Client: The target is a putative addiction module antidote protein from Bdellovibrionales: MAKGAEFKKYLSNKLLDPKFAAEYIVSAIEENDSDFLNQALGDVVKAHGIADLAEETGIARQAIYAMTSKKGNPTLQNINKILNAIGLEITIKAKKSAS

The starting design is a 68-residue minibinder: SEEDERLIEKLEEIMRDFVKNPDFRDSRAFRAFLKALAKELGGPAAAALERLRRRFEEEMAEERAARQ

Predicted starting complex, target first:
């Protein structure tokens, strides 16, 4: 997977930008696959640095690893804390698309 | 821009490598990356990335079907 490794490098660099990270996570949600959503969150967390995020959020490093694994089941509170630490916030809007 | 064009060419190489050596776990990340990048760049680059993403999805779907 030589080109796969190159892609991961590009991905990690782009995920440092909160706006790109938001779109990447949204795209993962649209895949409708909870394992991938957990992995997408993990990609963002690894790009930003798990140790730094643990310090900023107060979430133990071990908990951050666990919740972003394939089998993870992150709480909404912990997702929100991590996203805020990287410059994102969760908002809710109605699904109506008609104008 | 010239930077956008070089990036898209690089991404086409990566796509061709995925199709030649399929890794379906990484393919989901690649699709999500292309969608996010298209939204960031806009304009002609976004159109090119959307075409690349559609090609990738089609070729990976064909590969998935062939592995029955």
């Amino acid at each position: 997977m030589a080109k796969g490794a190159e892609f991961k490098k590009y991905l990690s660099n782009k995920l440092l930008d909160p706006k790109f990270a938001a779109e990447y996570i949204v795209s993962a949600i649209e895949e409708n696959d909870s394992d991938f959503l957990n992995q997408a969150l993990g990609d963002v967390v690894k790009a930003h640095g798990i140790a730094d995020l643990a310090e900023e959020t107060g979430i133990a490093r071990q908990a951050i690893y666990a919740m972003t694994s394939k089998k993870g089941n992150p709480t909404l509170q912990n997702i929100n804390k991590i996203l805020n630490a990287i410059g994102l916030e969760i908002t809710i809007k109605a699904k109506k698309s008609a104008s | 821009s010239e930077e956008d064009e070089r990036l898209i060419e690089k991404l086409e190489e990566i796509m061709r490598d995925f199709v030649k050596n399929p890794d379906f776990r990484d393919s989901r990340a690649f699709r999500a990356f292309l969608k996010a990048l298209a939204k960031e760049l806009g304009g002609p680059a976004a159109a090119a990335l959307e075409r690349l993403r559609r090609r990738f999805e089609e070729e990976m779907a064909e590969e998935r079907a062939a592995r029955q």

How does it sit?

Consultant: Its first two helices form the interface. Binder Ile14, Phe18, Ala29, Phe30 and Phe33 gather around target Phe7, while Ala36 and Leu37 cover target Phe20. Salt bridges line the edges. Every structure and outcome here is computed, not measured, with effects judged from a model's assessment of the interface.

Client: Do histidine in place of Asp17 and tyrosine in place of Phe33 give this binder better affinity?

Consultant: Yes, predicted affinity improves, and this candidate becomes the baseline. His17 still rests against target Lys3, and Tyr33 keeps the old ring's contacts with target Phe7, Tyr10, Leu11, Lys14 and Phe20. Binder Phe18 also reaches target Gly4. Neither replacement can be credited alone.

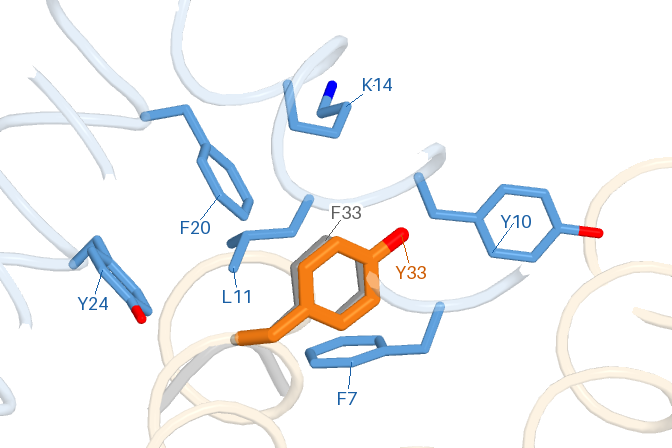
Tyrosine (orange) in place of Phe33 (gray), with target Phe7, Tyr10 and Phe20 (blue). In every panel, a dashed line is a polar contact in that particular model; the text goes by what most predictions agree on, which may be fewer bonds.

Client: Imagine the baseline with isoleucine in place of Ala29 and tyrosine in place of Lys39. How would affinity compare?

Consultant: It is predicted to be far lower. Ile29 touches target Phe36 as well as Phe7, but binder Ala32 loses that Phe36 contact, suggesting crowding. Tyr39 lies against target Glu23 without lysine's salt bridge.

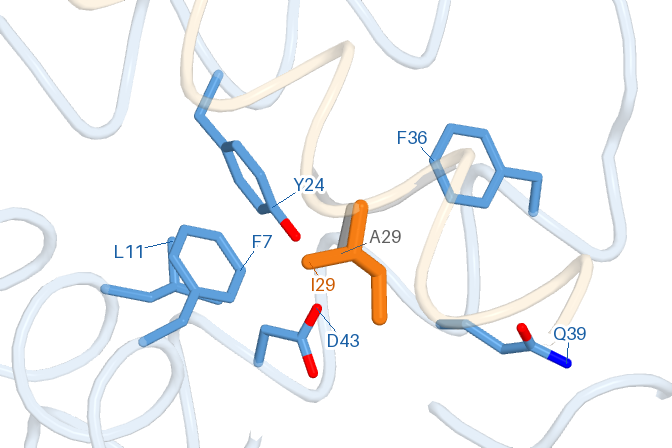
Isoleucine in place of Ala29, with target Phe7 and Phe36.

Client: Are glutamate in place of Tyr33 and asparagine in place of Glu40 tolerated?

Consultant: No, predicted affinity falls sharply, and the binder cannot be placed reliably. Charge probably suits the ring's largely hydrophobic pocket poorly, and asparagine cannot keep the salt bridge to target Lys14.

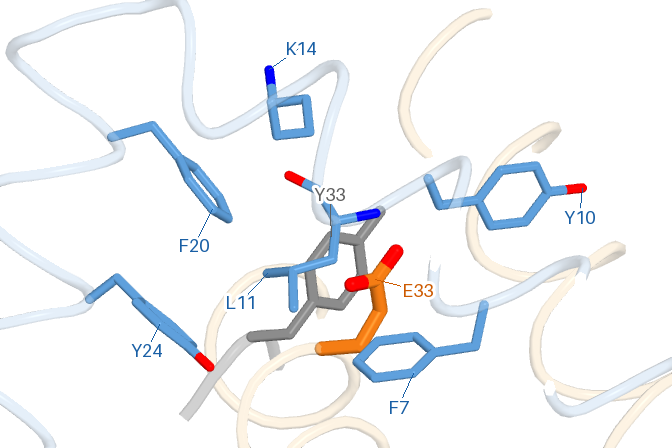
Glutamate in place of Tyr33, overlaid on the baseline pose, with target Phe7 and Phe20.

Client: With leucine in place of Arg25 and aspartate in place of Tyr33, is affinity lost or gained?

Consultant: A large loss is predicted, with no dependable arrangement to inspect. Arg25 contacts target Gln39 in the baseline, so its removal may add to the likely cost of burying aspartate.

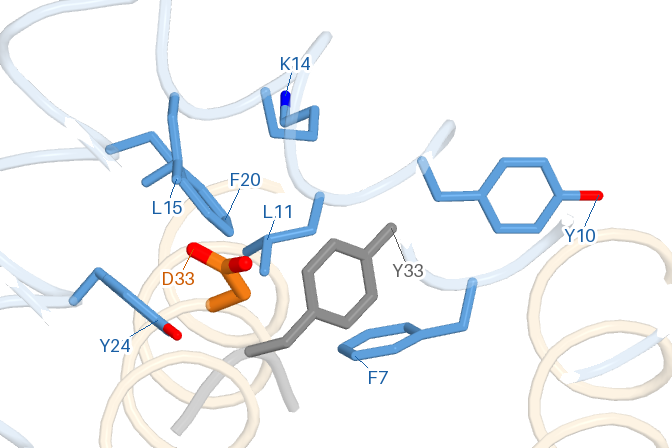
Aspartate in place of Tyr33, overlaid on the baseline pose, with target Phe7 and Phe20.

Client: Summarise the effect of histidine in place of Tyr33 and proline in place of Lys39.

Consultant: Modelled binding is reduced. His33 hydrogen-bonds to target Tyr10 and reaches Tyr24, but gives up target Leu11 and Lys14. Pro39 drops the salt bridge to target Glu23 and may distort its own helix.

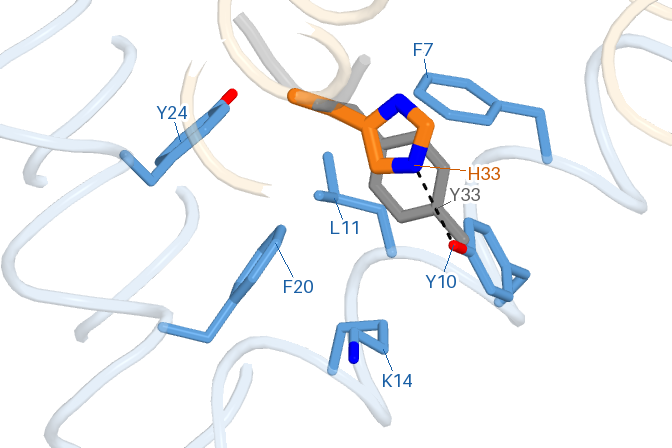
Histidine in place of Tyr33, with target Tyr10 and Tyr24.

Client: Do phenylalanine in place of Leu11 and lysine in place of Glu13 improve the binder's affinity?

Consultant: No, computed affinity is poorer. Leucine grazes target Tyr10, whereas phenylalanine finds no lasting partner. Lys13 loses the salt bridge to target Lys3 and may repel it.

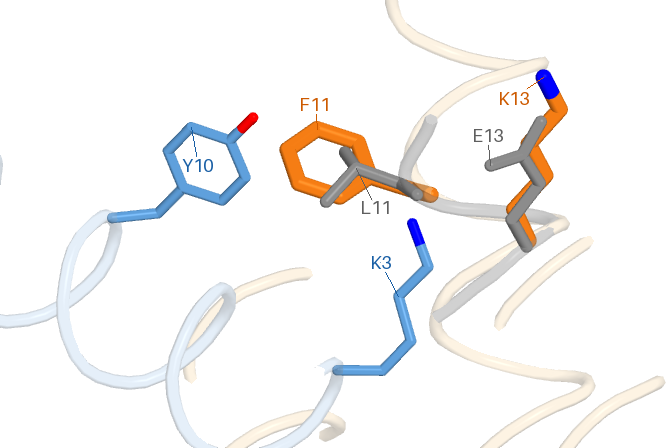
Phenylalanine in place of Leu11 and lysine in place of Glu13, with target Lys3 and Tyr10.

Client: Suppose lysine in place of Glu13 comes with valine in place of Tyr33. How does that compare?

Consultant: Expected affinity is lower than the baseline's. The bridge to target Lys3 goes again. Val33 touches target Phe7, Phe20 and Tyr24 but misses Tyr10, Leu11 and Lys14, suggesting it underfills the pocket.

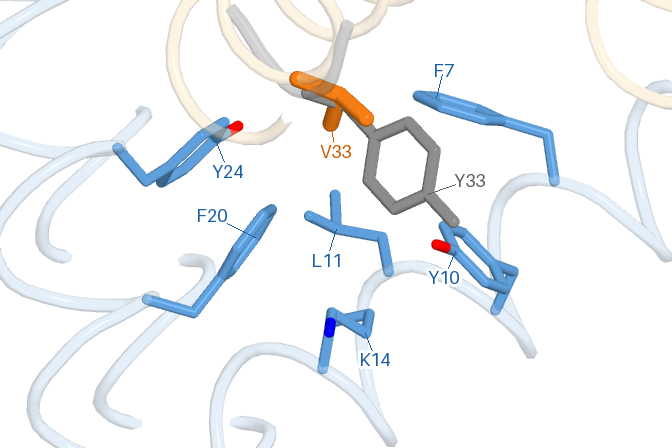
Valine in place of Tyr33, with target Phe7, Phe20 and Tyr24.

Client: Are arginine in place of Lys10 and leucine in place of Asp26 tolerated?

Consultant: Yes, predicted affinity even improves, and both enter the baseline. Arg10 preserves the salt bridge to target Glu6. Leu26 settles against target Lys8, which aspartate only brushes, and binder Ile14 reaches target Glu6. The extra packing may outweigh Glu13 losing its bridge to target Lys3.

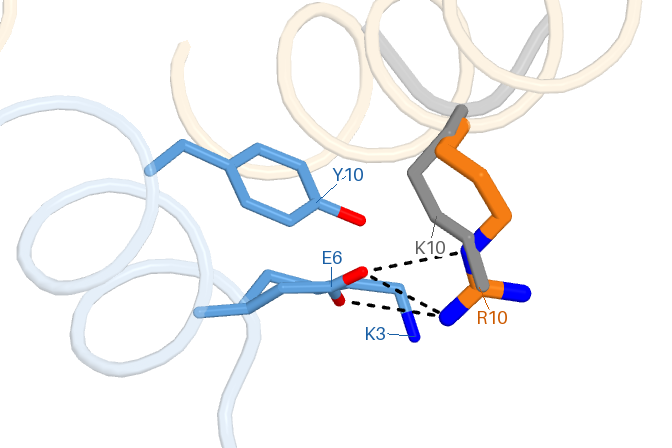
Arginine in place of Lys10, with target Lys3, Glu6 and Tyr10.

Client: Does affinity rise or fall with alanine in place of Arg10 and arginine in place of Tyr33?

Consultant: It falls steeply in the prediction, leaving the binder's position uncertain. Alanine cannot pair with target Glu6, and arginine probably brings unwelcome charge into the ring's pocket.

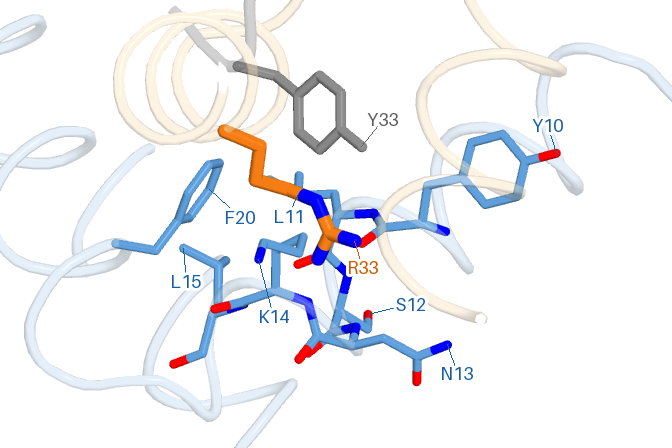
Arginine in place of Tyr33, overlaid on the baseline pose, with target Tyr10, Lys14 and Phe20.

Client: What follows from arginine in place of Leu26 and tyrosine in place of Glu40?

Consultant: Predicted binding is essentially unaltered, so the baseline stays. Arg26 loses leucine's contact with target Lys8. Tyr40 trades a salt bridge for packing against target Lys14, Asp17, Lys19 and Phe20, hydrogen-bonding to that aspartate. Gains and losses may cancel.

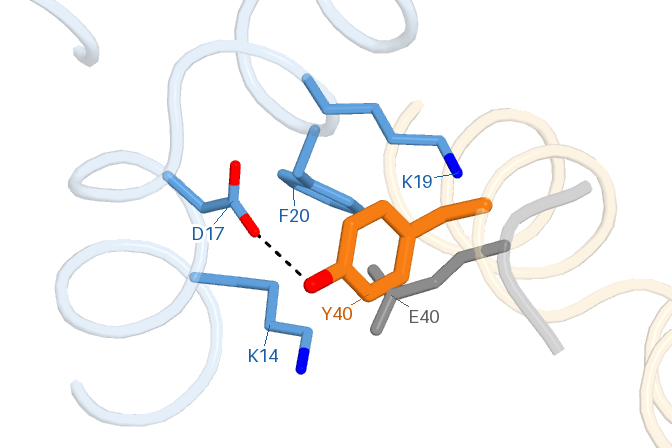
Tyrosine in place of Glu40, with target Lys14, Asp17, Lys19 and Phe20.

Client: Do leucine in place of Arg25 and serine in place of Arg28 give better affinity?

Consultant: No, modelled affinity is much poorer. Leu25 loses hold of target Gln39. Ser28 still touches target Phe36 but forfeits the salt bridges to target Asp33 and Asp35 and a hydrogen bond to Gln39. This acidic patch seems to want a positive partner.

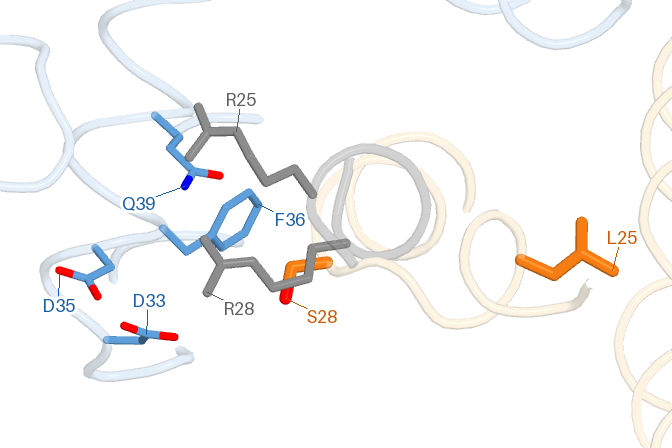
Leucine in place of Arg25 and serine in place of Arg28, with target Asp33, Asp35 and Gln39.

Client: Picture lysine in place of Leu26 and valine in place of Ala36. How would affinity compare?

Consultant: It is predicted to be comparable, and this candidate is set aside. Lys26 leaves target Lys8 and merely grazes Phe7, while Val36 keeps alanine's contacts with target Phe20 and Glu23.

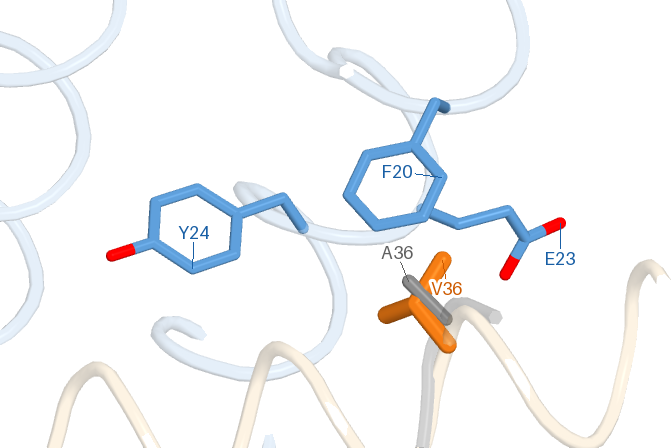
Valine in place of Ala36, with target Phe20, Glu23 and Tyr24.

Client: Is valine in place of Ala36 tolerated alongside arginine in place of Glu58?

Consultant: Yes, and computed affinity improves, making this the baseline. Val36 again meets target Phe20 and Glu23, perhaps more snugly than alanine. Position 58, on the third helix, has no stable target contact before or after. The contacts leave the gain unexplained.

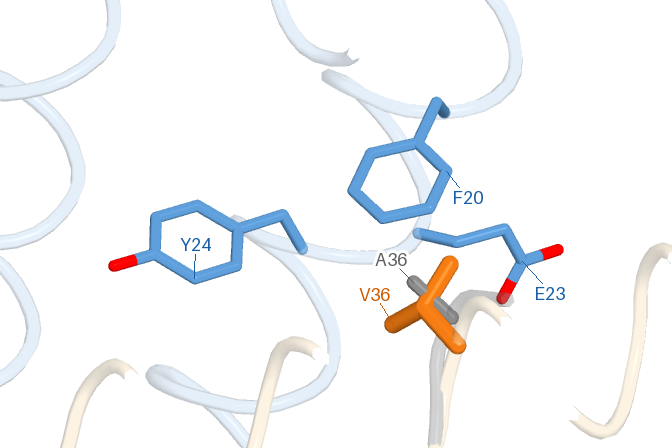
Valine in place of Ala36, beside target Phe20 and Glu23.

Client: Do alanine in place of Glu5 and lysine in place of Arg31 cost or add affinity?

Consultant: Neither, by prediction, so they are not kept. Both positions lack lasting target contacts, with old or new side chains.

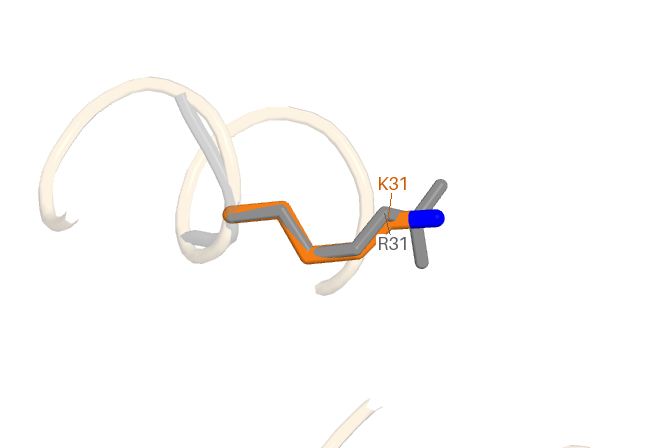
Lysine in place of Arg31, with no target residue near enough to show.

Client: Sum up valine in place of Arg16 and asparagine in place of Gln68.

Consultant: Expected binding is about the same, and the baseline stands. Neither position, in the first helix or at the tail, engages the target before or after replacement.

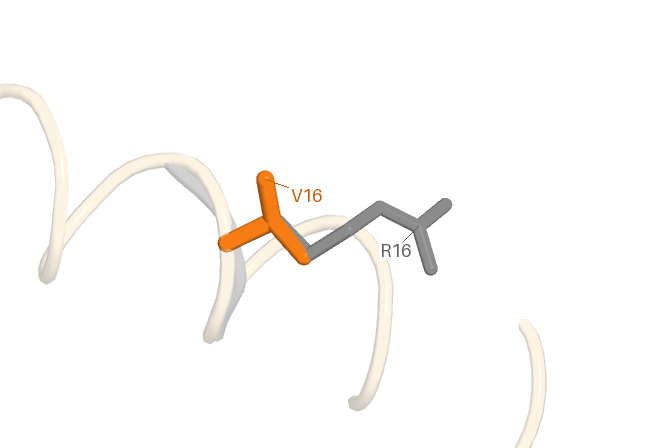
Valine in place of Arg16, with no target residue near enough to show.

Client: Do alanine in place of Glu3 and glutamate in place of Arg25 beat the baseline?

Consultant: No, predicted affinity is about equal, and neither is adopted. Position 3 stays out of contact. Binder positions 25 and 28 both lose bridges to target Asp35, but Glu25 retains the packing and backbone hydrogen bond with target Gln39, which may matter more.

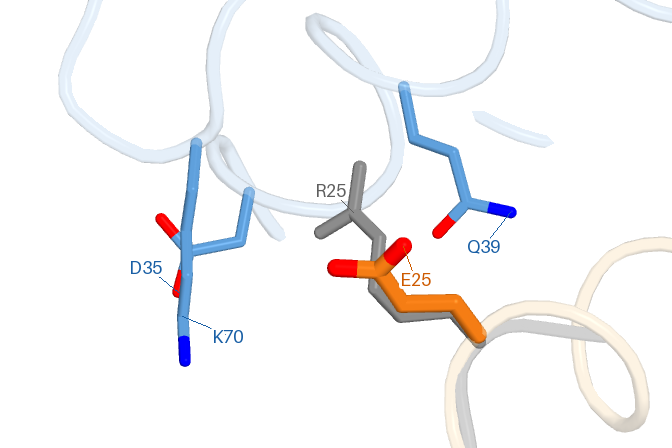
Glutamate in place of Arg25, with target Asp35, Gln39 and Lys70.

Client: Imagine glutamate in place of Arg25 with aspartate in place of His17. Where does affinity land?

Consultant: Lower, according to the model. Glu25 bridges to target Lys70 as the Asp35 bridges disappear. Binder Asp17 still touches target Lys3, but Phe18 loses target Gly4. Since the previous candidate tolerates Glu25, losing histidine is the likelier cause.

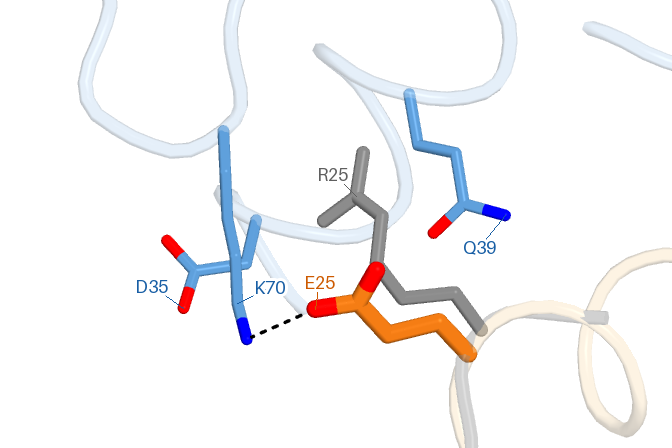
Glutamate in place of Arg25, near target Asp35, Gln39 and Lys70.

Client: Can the binder tolerate asparagine in place of Arg25 and lysine in place of Tyr33?

Consultant: No, predicted affinity drops heavily, and no trustworthy placement emerges. Asparagine cannot form a salt bridge with target Asp35, but exchanging the pocket's ring for a charge is probably the greater problem.

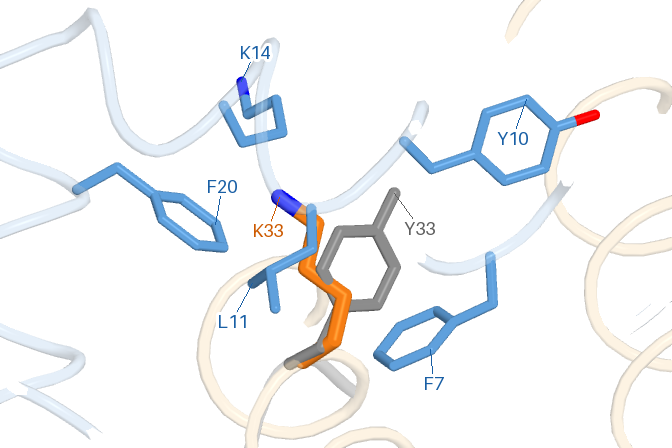
Lysine in place of Tyr33, overlaid on the baseline pose, with target Phe7 and Phe20.

Client: Is affinity gained or lost with glutamate in place of Arg25 and glycine in place of Ala29?

Consultant: A loss is predicted. Position 25 again swaps target Asp35 for Lys70. Gly29 only skims target Phe7, where alanine rests its methyl group, and may also loosen the helix.

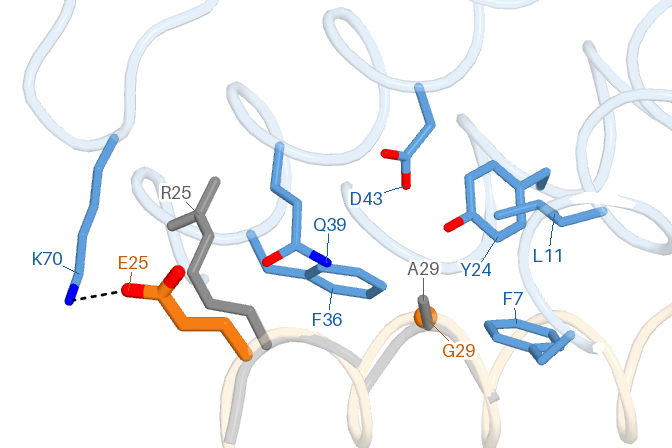
Glutamate in place of Arg25 and glycine in place of Ala29, with target Phe7, Gln39 and Lys70.

Client: Which design is best overall?

Consultant: The one carrying Arg10, His17, Leu26, Tyr33, Val36 and Arg58. It has a confidently modelled interface and is predicted to bind far better than the start. Its sequence is: SEEDERLIERLEEIMRHFVKNPDFRLSRAFRAYLKVLAKELGGPAAAALERLRRRFEREMAEERAARQ

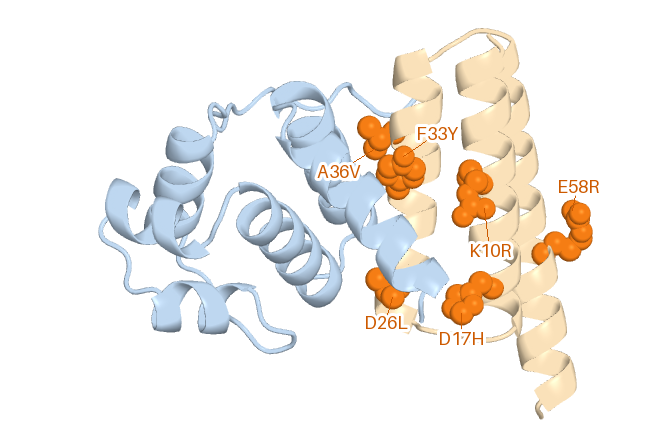
The final complex, with the target pale blue, the binder pale orange and replaced side chains as orange spheres.

Client: What does this target want from a binder?

Consultant: The predictions favor a large aromatic ring at binder position 33, among target Phe7, Tyr10, Leu11 and Phe20. Around it, they favor hydrophobic packing from binder Ile14, Phe18, Leu26, Phe30, Val36 and Leu37, with a compact alanine at 29 and probably histidine at 17.

At the rim, they favor complementary charges: binder Arg28 facing target Asp33, Arg10 facing target Glu6, and Lys39 facing target Glu23. Binder positions 25 and 40 appear more adaptable.

They argue against charged or smaller side chains at 33, isoleucine or glycine at 29, lysine at 13, proline or tyrosine at 39, and removing both arginines at 25 and 28. Because the replacements come in pairs, each single-position preference remains an inference.